Designing an antibody Fv against a helix-turn-helix domain containing protein

Target sequence: MTKPKRPPTNAEFNAAVLDRVIAQAMPADQKGDEFTPADLVARGMTDGSARRFCTQEWKRGALSRRVGMSRLTRRRTWIYKVREGK

Starting VH and VL, each numbered sequentially along its own chain: VH: QVQLQESGPGLVKPSETLSLTCTVSGGYMILADYSWIRQPPGKGLEWIGYIRPFGGTSYNPSLKSRVTISVDTAKNQFSLNLNSVTAADTAVYYCARQPVIFLPPRGETHLISVWGQGTPVTVSS VL: DIVMTQSPLSLPVTPGEPASMSCRSSQSLLHSNGNNYLDWYLQKPGQSPQLLIYLASNRASGVSDRFSGSGSGTNFTLKISRVEAEDVGVYYCMQNLQTPYTFGPGTKVDIK

A model of the two together, with the target as the first chain:
């Protein structure tokens, strides 16, 4: 919202609240620099190795993760990303 | 961040095998494909091939009968062997990293984000 | 094999002025995913190539916004809005839609 100086109308206020509720309830789609174990399997890893890699490197703090929608499976899952500077 | 360094002999005799190794520092090898590219003196760039760790290889058909690319993920290295070299194989050889960036609805990028510094190889009779 | 051509092969420039160069492919580089698999690389004198633009129009991380790429299918353009002395080198386009990946012959940019 590129911010009028006046107070928002009731309609504008209610729309902003709804947008925040929707954003909190809906997981975002997977982005190009993010990956899931399924993506690693598609590139040739075994499922066990792919899952172990993601979990172990997340626990070490090298990967971040969020809940999101997998590009490949279209299901809610943990989505991983390499942390900046790692 | 990610760095690549070629190593290997700078002089190879005709008919012998050119062997180079690229050491990868930083990043995760499994999140990229790895390429070899060469540049003859004063000329342009020629893609030799790539390897996907856990996957397969792809080679330029012009070199396919003579080239092998391999990877050792435990050592963070990938290698080039080029058999039966001639003077035409004299070039600067680059190793390169192609990060995986997924594209909707399907596909990946094949961009080369990191190049090694290059290692000159002379094939001399 | 997809053949890549570039023009001009030599491009003398004056610092502070714009520059433009083109790249053509023998086949369309447009993938069914909507992207053109065309990259631009700069090789400065004595250095390895470095990525400038990927998928025709996306600047790589850390690349100045003076560089912009455009085009689709078989015809692509790289523009430099204001040339600087550090921009000297050879600019290669590369298709990576299909193997073997192929480079153009390069456009050599020099200061007049």
């Amino acid at each position: 919202m590129t911010k009028p100086k006046r107070p928002p109308t009731n309609a504008e206020f209610n729309a902003a609240v709804l947008d925040r509720v929707i954003a909190q309830a809906m997981p975002a789609d997977q982005k190009g620099d993010e990956f899931t174990p399924a993506d690693l399997v598609a590139r040739g890893m075994t499922d066990g190795s792919a899952r172990r890699f993601c979990t172990q490197e997340w626990k070490r703090g090298a990967l971040s993760r969020r809940v999101g929608m997998s590009r490949l499976t279209r299901r809610r899952t943990w989505i991983y990303k390499v942390r900046e500077g790692k | 961040q990610v760095q690549l360094q070629e190593s290997g002999p700078g002089l190879v005799k005709p008919s012998e095998t050119l062997s180079l190794t690229c050491t990868v520092s930083g990043g995760y090898m499994i999140l990229a494909d790895y390429s070899w590219i060469r540049q003859p003196p004063g000329k342009g760039l020629e893609w030799i091939g790539y390897i996907r760790p856990f996957g397969g290889t792809s080679y330029n058909p012009s070199l396919k009968s003579r080239v092998t690319i391999s990877v050792d993920t435990a050592k963070n290295q990938f290698s080039l062997n080029l058999n039966s070299v001639t003077a035409a194989d004299t070039a600067v050889y680059y190793c390169a990293r192609q990060p995986v960036i997924f594209l909707p609805p399907r596909g990946e990028t094949h961009l080369i984000s990191v190049w090694g510094q290059g290692t000159p190889v002379t094939v001399s009779s | 094999d997809i053949v890549m051509t570039q023009s001009p092969l030599s491009l003398p420039v004056t610092p502070g002025e714009p520059a433009s160069m083109s790249c053509r492919s023998s086949q369309s580089l447009l993938h069914s995913n909507g992207n053109n698999y065309l990259d631009w690389y700069l090789q400065k004198p004595g250095q390895s190539p470095q990525l400038l633009i990927y998928l025709a129009s996306n600047r790589a991380s850390g690349v100045s916004d003076r560089f912009s790429g455009s085009g689709s299918g078989t015809n692509f353009t790289l523009k430099i809005s204001r040339v600087e002395a550090e921009d000297v080198g050879v600019y290669y386009c590369m298709q990576n839609l299909q193997t073997p990946y192929t480079f153009g012959p390069g456009t050599k940019v020099d200061i007049k």

The structures and outcomes described here are a model's predictions and have not been verified by measurement.

1. VH Gly55, in CDR-H2, only grazes target Arg43. Give me a call on Gly55Asp: keep, cut, or indifferent? Prediction: keep; binding improves, and this becomes the baseline. Asp55 also only grazes Arg43, but VH Ile30 gains contact with target Leu40 and Arg43, plus a backbone hydrogen bond to the latter. A nearby negative charge may help settle the positive arginine against the binder.

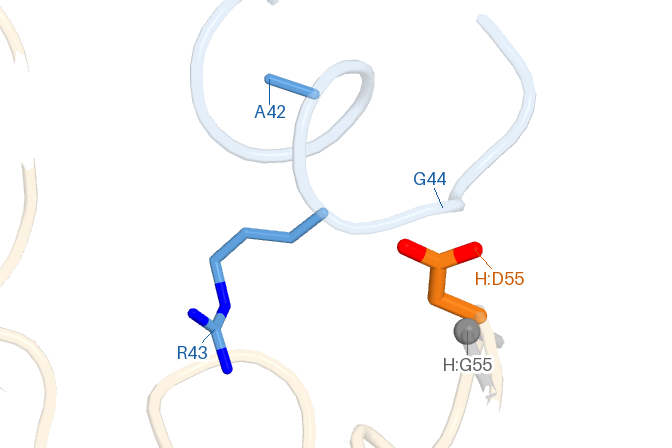
VH Gly55Asp near target Ala42, Arg43 and Gly44, with old side chains in gray, new ones in orange and target residues in blue. The close-ups each come from a single predicted structure, whose polar contacts are dashed; a bond that most other predictions lack is treated as absent in the text.

2. VH Thr109, in CDR-H3, has no lasting contact with the target. Does Thr109Ala represent an improvement in binding? Prediction: no, a regression, so the baseline stands. Ala109 makes no contact either, yet target Arg43 loses its packing with VH Ile30 and its hydrogen bond to the VH Ala32 backbone. The effect is presumably indirect, and the contacts do not show how it arises.

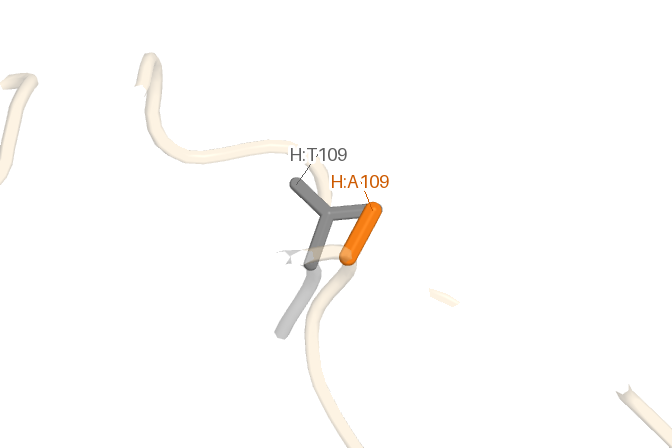
VH Thr109Ala, with no target residue close enough to be drawn.

3. This step combines VH Leu31Ile, Phe54Val, Phe102Leu and Arg106Tyr. Leu31 rests on target Phe35, Phe54 covers Gly44 and Met45, and Arg106 brushes Arg71. Phe102 lies against target Phe35, Asp39, Arg43 and Arg71, with a backbone-to-backbone hydrogen bond to Gly32. May I ask whether these replacements are bad news for binding? Prediction: yes, very bad news, and they are dropped. The model cannot place the variant reliably. Losing the aromatic rings is a plausible cause, though no replacement is tested alone.

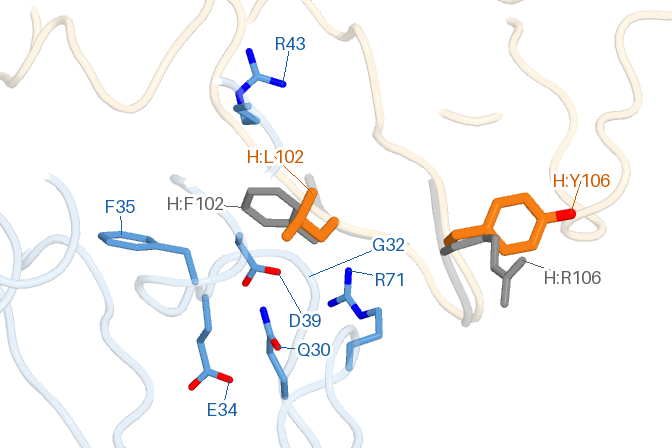
VH Phe102Leu and Arg106Tyr, with target Gly32, Phe35, Asp39, Arg43 and Arg71.

4. In CDR-H3, VH Ile101 sits against target Gly32, and VH Arg106 brushes target Arg71. Tell me whether Ile101Arg with Arg106Gly leaves binding better or worse than the baseline. Prediction: worse; neither is kept. Arg101 still meets Gly32, while Gly106 has no lasting contact. A compact hydrophobic side chain may suit the glycine's exposed backbone better than a long charged one, but either replacement could be responsible.

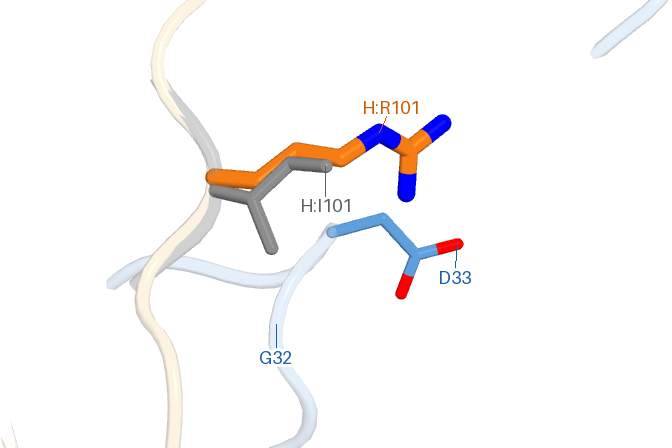
VH Ile101Arg beside target Gly32 and Asp33.

5. Next come VH Ile30Val, Phe54Thr, Asp55Gly and Ile101Glu. Ile30 touches target Leu40, Arg43, Met45 and Phe53, and its backbone bonds to Arg43. Phe54 covers target Gly44 and Met45, Asp55 grazes Arg43, and Ile101 meets Gly32. Would you kindly say whether this is a gain or a loss for binding? Prediction: seemingly a loss, so it is set aside. Val30 reaches only Phe53. Thr54 keeps its neighbors and adds a hydrogen bond to the Arg43 backbone, while Gly55 and Glu101 touch what their predecessors did. Shortening residue 30 and undoing step 1 are both plausible costs.

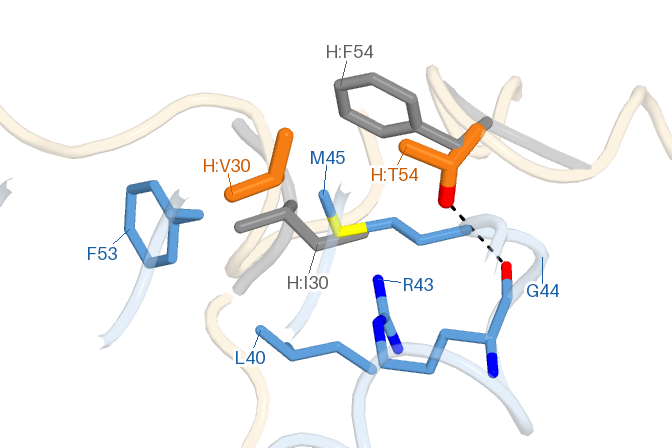
VH Ile30Val and Phe54Thr, with target Leu40, Arg43, Gly44, Met45 and Phe53.

6. VH Phe102 lies among target Phe35, Asp39, Arg43 and Arg71, its backbone bonded to Gly32. Give me a call on Phe102Lys: keep, cut, or indifferent? Prediction: cut; binding worsens sharply. Lys102 keeps the backbone bond and forms a salt bridge with Asp39, but the ring's packing is gone. Arg43 also loses its contact with VH Ile30 and its salt bridge with VH Glu108. An ion pair apparently cannot replace a broad aromatic surface here, especially with the new positive charge close to arginines.

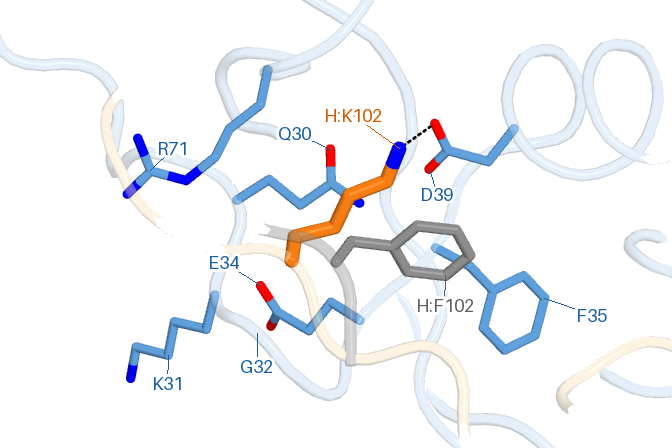
VH Phe102Lys, with target Gly32, Phe35, Asp39 and Arg71.

7. VH Ile101 meets target Gly32, and VH Gly107 lightly touches target Arg71. Does Ile101Arg with Gly107Ser represent an improvement in binding? Prediction: no, a regression, and the baseline is unchanged. Arg101 now only skims Gly32, and Ser107 skims target Arg43 and Arg71. VH Phe102 trades its packing against Arg71 for a backbone hydrogen bond, and the salt bridge from VH Glu108 to Arg43 disappears. Ile101Arg, shared with step 4, is the natural suspect, although it is never isolated.

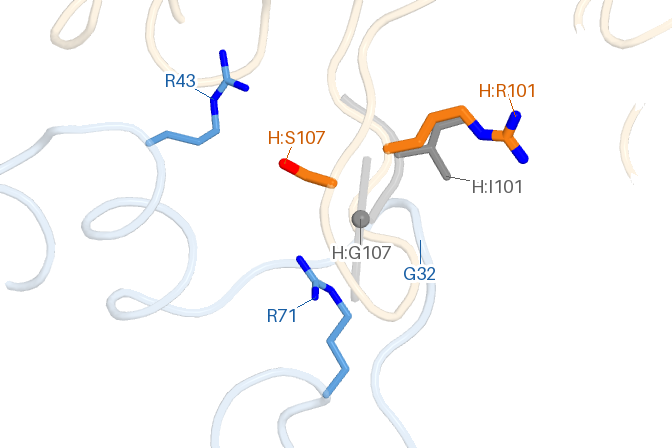
VH Ile101Arg and Gly107Ser, with target Gly32, Arg43 and Arg71.

8. This step makes VH Gly107Ser, Thr109Ala, His110Thr and Ile112Met, all in CDR-H3. Gly107 lightly touches target Arg71, and the others have no lasting contact. May I ask whether this set is bad news for binding? Prediction: no, it is good news, and the whole set enters the baseline. The backbones of Ser107 and VH Leu103 now hydrogen-bond to Arg71, and VH Arg106 bonds to the backbone of target Leu72. Residues 109, 110 and 112 stay off the target, so a better loop shape is the likely explanation. No single replacement earns the credit, and Thr109Ala was unfavorable alone.

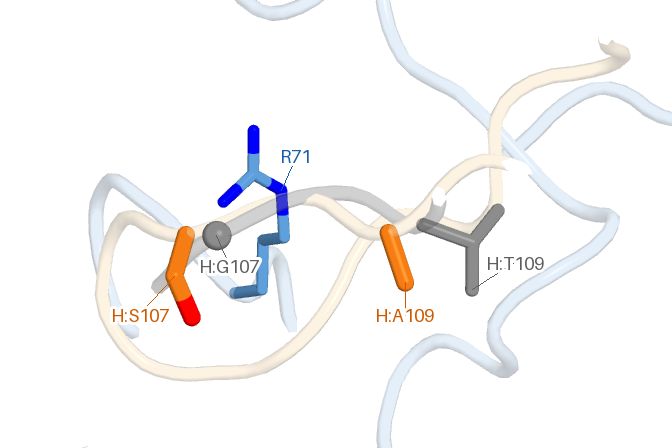
VH Gly107Ser and Thr109Ala, with target Arg71.

9. VH Tyr28, in CDR-H1, lies against target Phe53, Glu57 and Val82 and hydrogen-bonds to Glu57 and Arg60. VH Phe102 holds its site between target Gly32, Phe35, Asp39, Arg43 and Arg71. Tell me whether Tyr28Trp with Phe102Tyr leaves binding better or worse. Prediction: much worse, and both are discarded. The binder shifts on the target. Trp28 spreads onto Ala62, Leu63 and Lys86 without the hydrogen bonds, and Tyr102 retains only Arg71. VH Leu31 gains target Leu40, but VH Ile30 lets go of Arg43 and Met45. Either enlarged side chain may be too big for the original fit.

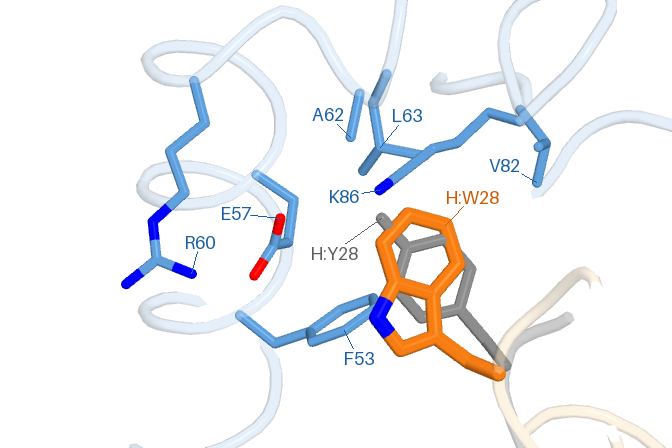
VH Tyr28Trp, with target Phe53, Glu57, Arg60, Leu63 and Val82.

10. Here the replacements are VH Leu31Ile, Asp33Lys, Arg52Ser and Val100Pro. Leu31 rests on target Phe35. Asp33 forms a salt bridge with target Arg43, which Val100 and the like-charged Arg52 also touch. Would you kindly judge this a gain or a loss for binding? Prediction: seemingly a heavy loss, so the baseline stays. No dependable arrangement of the complex emerges. Lysine could turn attraction to Arg43 into repulsion, and proline could distort CDR-H3, but their effects cannot be separated from the rest.

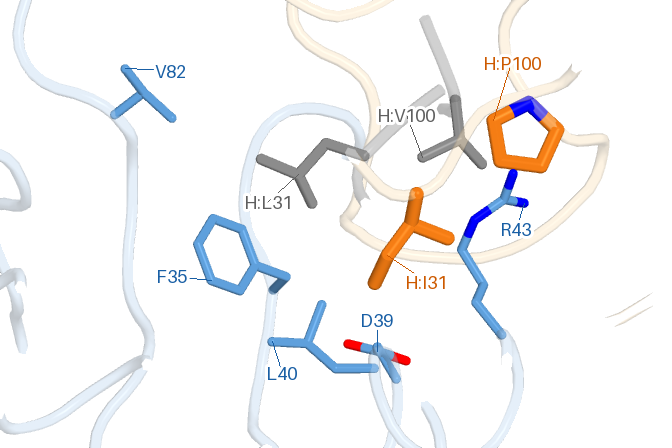
VH Leu31Ile and Val100Pro, overlaid on the baseline's pose, with target Phe35, Asp39, Leu40 and Arg43.

11. VH Pro105 skims target Arg71, Leu72 and Arg74, while VH Arg106 leans on Leu72 and bonds to its backbone. Give me a call on Pro105Asp with Arg106Gly: keep, cut, or indifferent? Prediction: keep; binding improves, and the baseline takes both. Asp105 has no lasting contact, the Gly106 backbone hydrogen-bonds to Arg71, and VH Arg52 stops pressing on target Arg43. A more flexible, more negative loop may suit this arginine-rich patch. Arg106Gly was also part of the setback in step 4, so its context seems to matter.

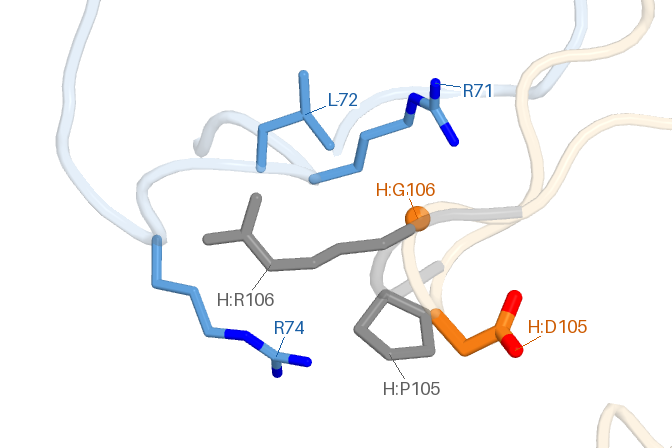
VH Pro105Asp and Arg106Gly, with target Arg71, Leu72 and Arg74.

12. Consider VH Arg52Lys, Asp55Gly, Leu103Gly and Ser107Gly. Arg52 and Asp55 lie near target Arg43, and the backbones of Leu103 and Ser107 bond to target Arg71. Does this variant represent an improvement in binding? Prediction: no, a regression, and it is not adopted. Lys52 preserves the like-charge pairing, Gly55 still grazes Arg43, both backbone bonds survive, and VH Glu108 adds packing against Arg43. The contacts do not explain the decline. Losing Asp55 or loosening the loops with glycines may contribute.

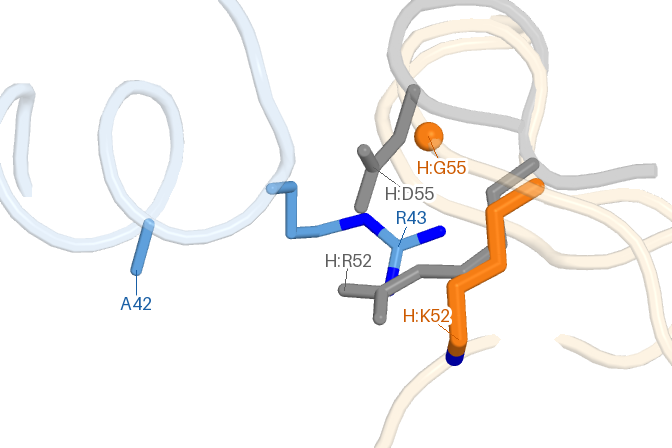
VH Arg52Lys and Asp55Gly beside target Ala42 and Arg43.

13. VH Val100 sits against target Arg43, and the VH Ser107 backbone bonds to target Arg71. May I ask whether Val100Ala with Ser107Gly is bad news for binding? Prediction: yes, bad news; the baseline holds. Both contacts persist, and VH Arg52 presses on Arg43 again. Alanine may cover the arginine less well, or glycine may leave the loop too mobile, but the contacts settle neither idea.

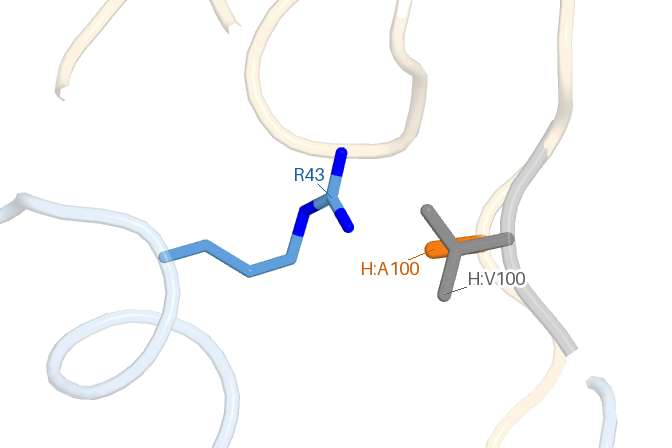
VH Val100Ala beside target Arg43.

14. VH Leu31 rests on target Phe35, and VH Pro104 skims target Arg71 and Arg74. Tell me whether Leu31Phe with Pro104Val leaves binding better or worse. Prediction: far worse, so neither is carried forward. Phe31 reaches beyond Phe35 to target Leu40, Phe53 and Val82, while Val104 stays peripheral. However, VH Ile30 and Ala32 lose their hold on target Arg43. The bulkier ring may lever CDR-H1 out of place, though losing proline's rigidity could also matter.

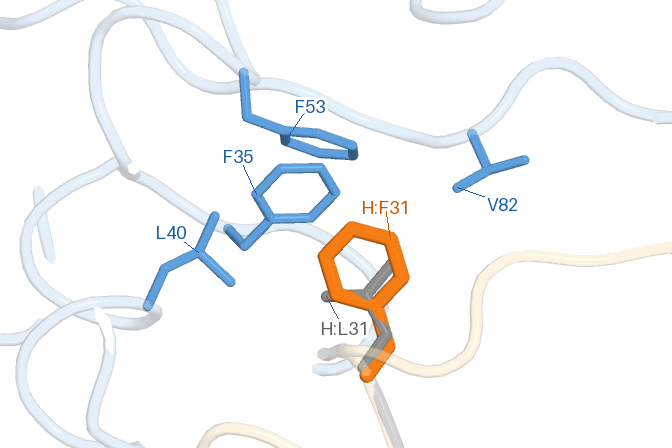
VH Leu31Phe, with target Phe35, Leu40, Phe53 and Val82.

15. This step joins VH Tyr28Arg, Asp33His, Phe102His and Leu103Met. Tyr28 lies on target Phe53, Glu57, Leu63 and Val82, bonding to Glu57 and Arg60. Asp33 pairs with target Arg43, Phe102 fills the site by Phe35 and Asp39, and the Leu103 backbone bonds to Arg71. Would you kindly call this a gain or a loss for binding? Prediction: seemingly a severe loss, and it is dropped. The model finds no trustworthy placement, probably because aromatic packing and a salt bridge are disturbed together.

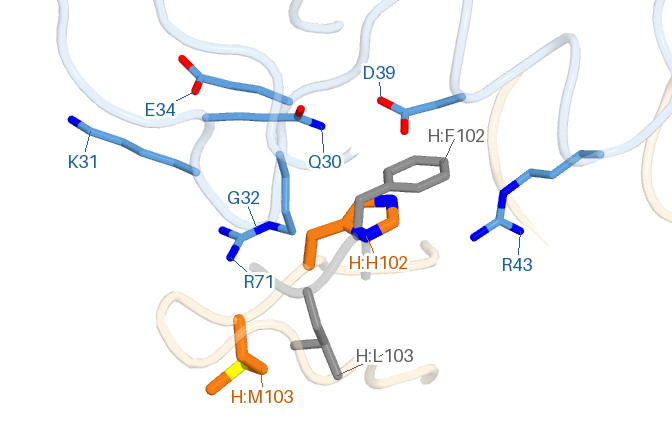
VH Phe102His and Leu103Met, with target Gly32, Asp39, Arg43 and Arg71.

16. VH Ile30 nestles among target Leu40, Arg43, Met45 and Phe53, its backbone bonded to Arg43. Give me a call on Ile30Leu: keep, cut, or indifferent? Prediction: cut; binding worsens. Leu30 keeps the hydrophobic neighbors but loses both the packing and the bond with Arg43, and the VH Ala32 backbone loses its bond too. Since these side chains are the same size, isoleucine's shape probably matters. Valine in step 5 branches like isoleucine but may lack its reach.

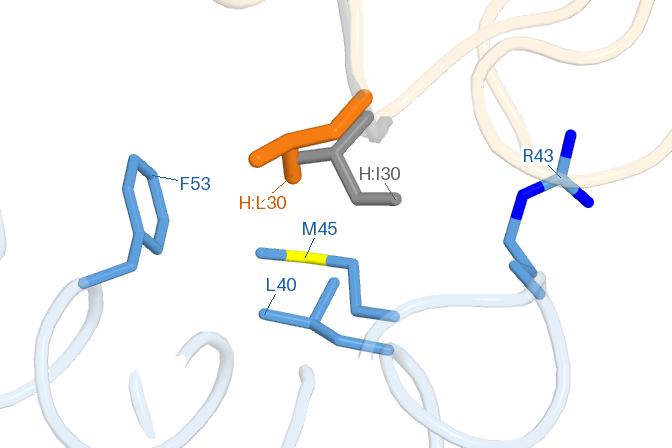
VH Ile30Leu among target Leu40, Arg43, Met45 and Phe53.

17. VH Tyr28 covers target Phe53, Glu57, Leu63 and Val82 and hydrogen-bonds to Glu57 and Arg60. Does Tyr28Phe represent an improvement in binding? Prediction: no; binding is about the same, and the baseline keeps tyrosine. Phe28 gives up the hydrogen bonds and swaps Leu63 for Ala62, while VH Ala32 loses its bond to target Arg43. The ring seems to matter more than the hydroxyl, whose bonds may do little more than replace those to water.

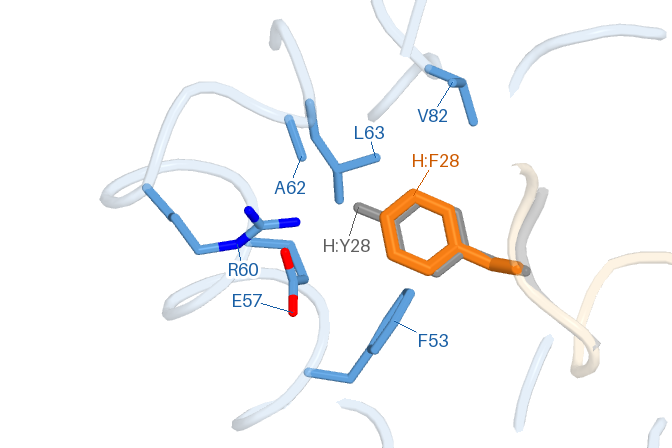
VH Tyr28Phe, with target Phe53, Glu57, Arg60, Ala62, Leu63 and Val82.

18. Consider VH Phe54Trp, Val100Thr, Phe102Asp and Leu103Glu. Phe54 covers target Gly44 and Met45, Val100 meets Arg43, Phe102 occupies the site by Phe35 and Asp39, and the Leu103 backbone bonds to Arg71. May I ask whether this combination is bad news for binding? Prediction: yes, very bad news, and it is discarded. The variant cannot be positioned with any certainty. Asp102 would remove the ring and put a negative charge beside Asp39, a likely cost, though the other replacements may add to it.

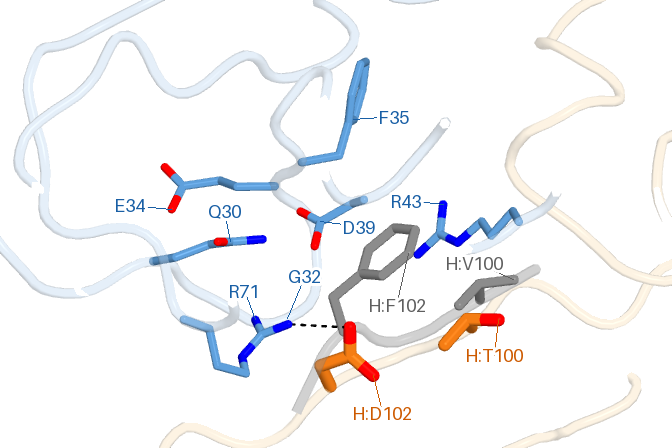
VH Phe102Asp and Val100Thr, with target Phe35, Asp39, Arg43 and Arg71.

The best design overall is the baseline from step 11, predicted to bind far better than the start and modelled with a confident interface. It carries VH Gly55Asp, Pro105Asp, Arg106Gly, Gly107Ser, Thr109Ala, His110Thr and Ile112Met, with VL unchanged.

Final sequences: VH: QVQLQESGPGLVKPSETLSLTCTVSGGYMILADYSWIRQPPGKGLEWIGYIRPFDGTSYNPSLKSRVTISVDTAKNQFSLNLNSVTAADTAVYYCARQPVIFLPDGSEATLMSVWGQGTPVTVSS VL: DIVMTQSPLSLPVTPGEPASMSCRSSQSLLHSNGNNYLDWYLQKPGQSPQLLIYLASNRASGVSDRFSGSGSGTNFTLKISRVEAEDVGVYYCMQNLQTPYTFGPGTKVDIK

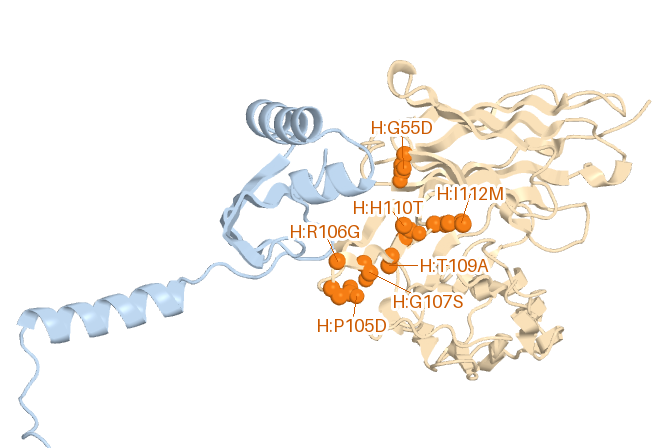
The whole final complex, with the target in pale blue, the binder in pale orange and side chains that differ from the start as orange spheres.

Against this target, the predictions favor a VH interface built around target Arg43. That arginine takes salt bridges from VH Asp33 and Glu108, backbone hydrogen bonds from Ile30 and Ala32, and packing from Val100, with an acidic residue preferred nearby at VH 55. Target Arg71 is met by the backbones of VH 103, 106 and 107, in a loop that fares best with Asp105, Gly106 and Ser107.

The predictions also favor closely fitted hydrophobic side chains: phenylalanine at VH 102, isoleucine at 30, and tyrosine or phenylalanine at 28. VH Leu31 on target Phe35, Phe54 on Gly44 and Met45, and Ile101 on Gly32 look worth keeping, although they are only ever replaced in combinations. The changes to avoid are trading the Phe102 ring for a charge, reshaping Ile30 and, less certainly, charging VH 101, removing the acid at 33 or adding bulk that pulls CDR-H1 away from Arg43.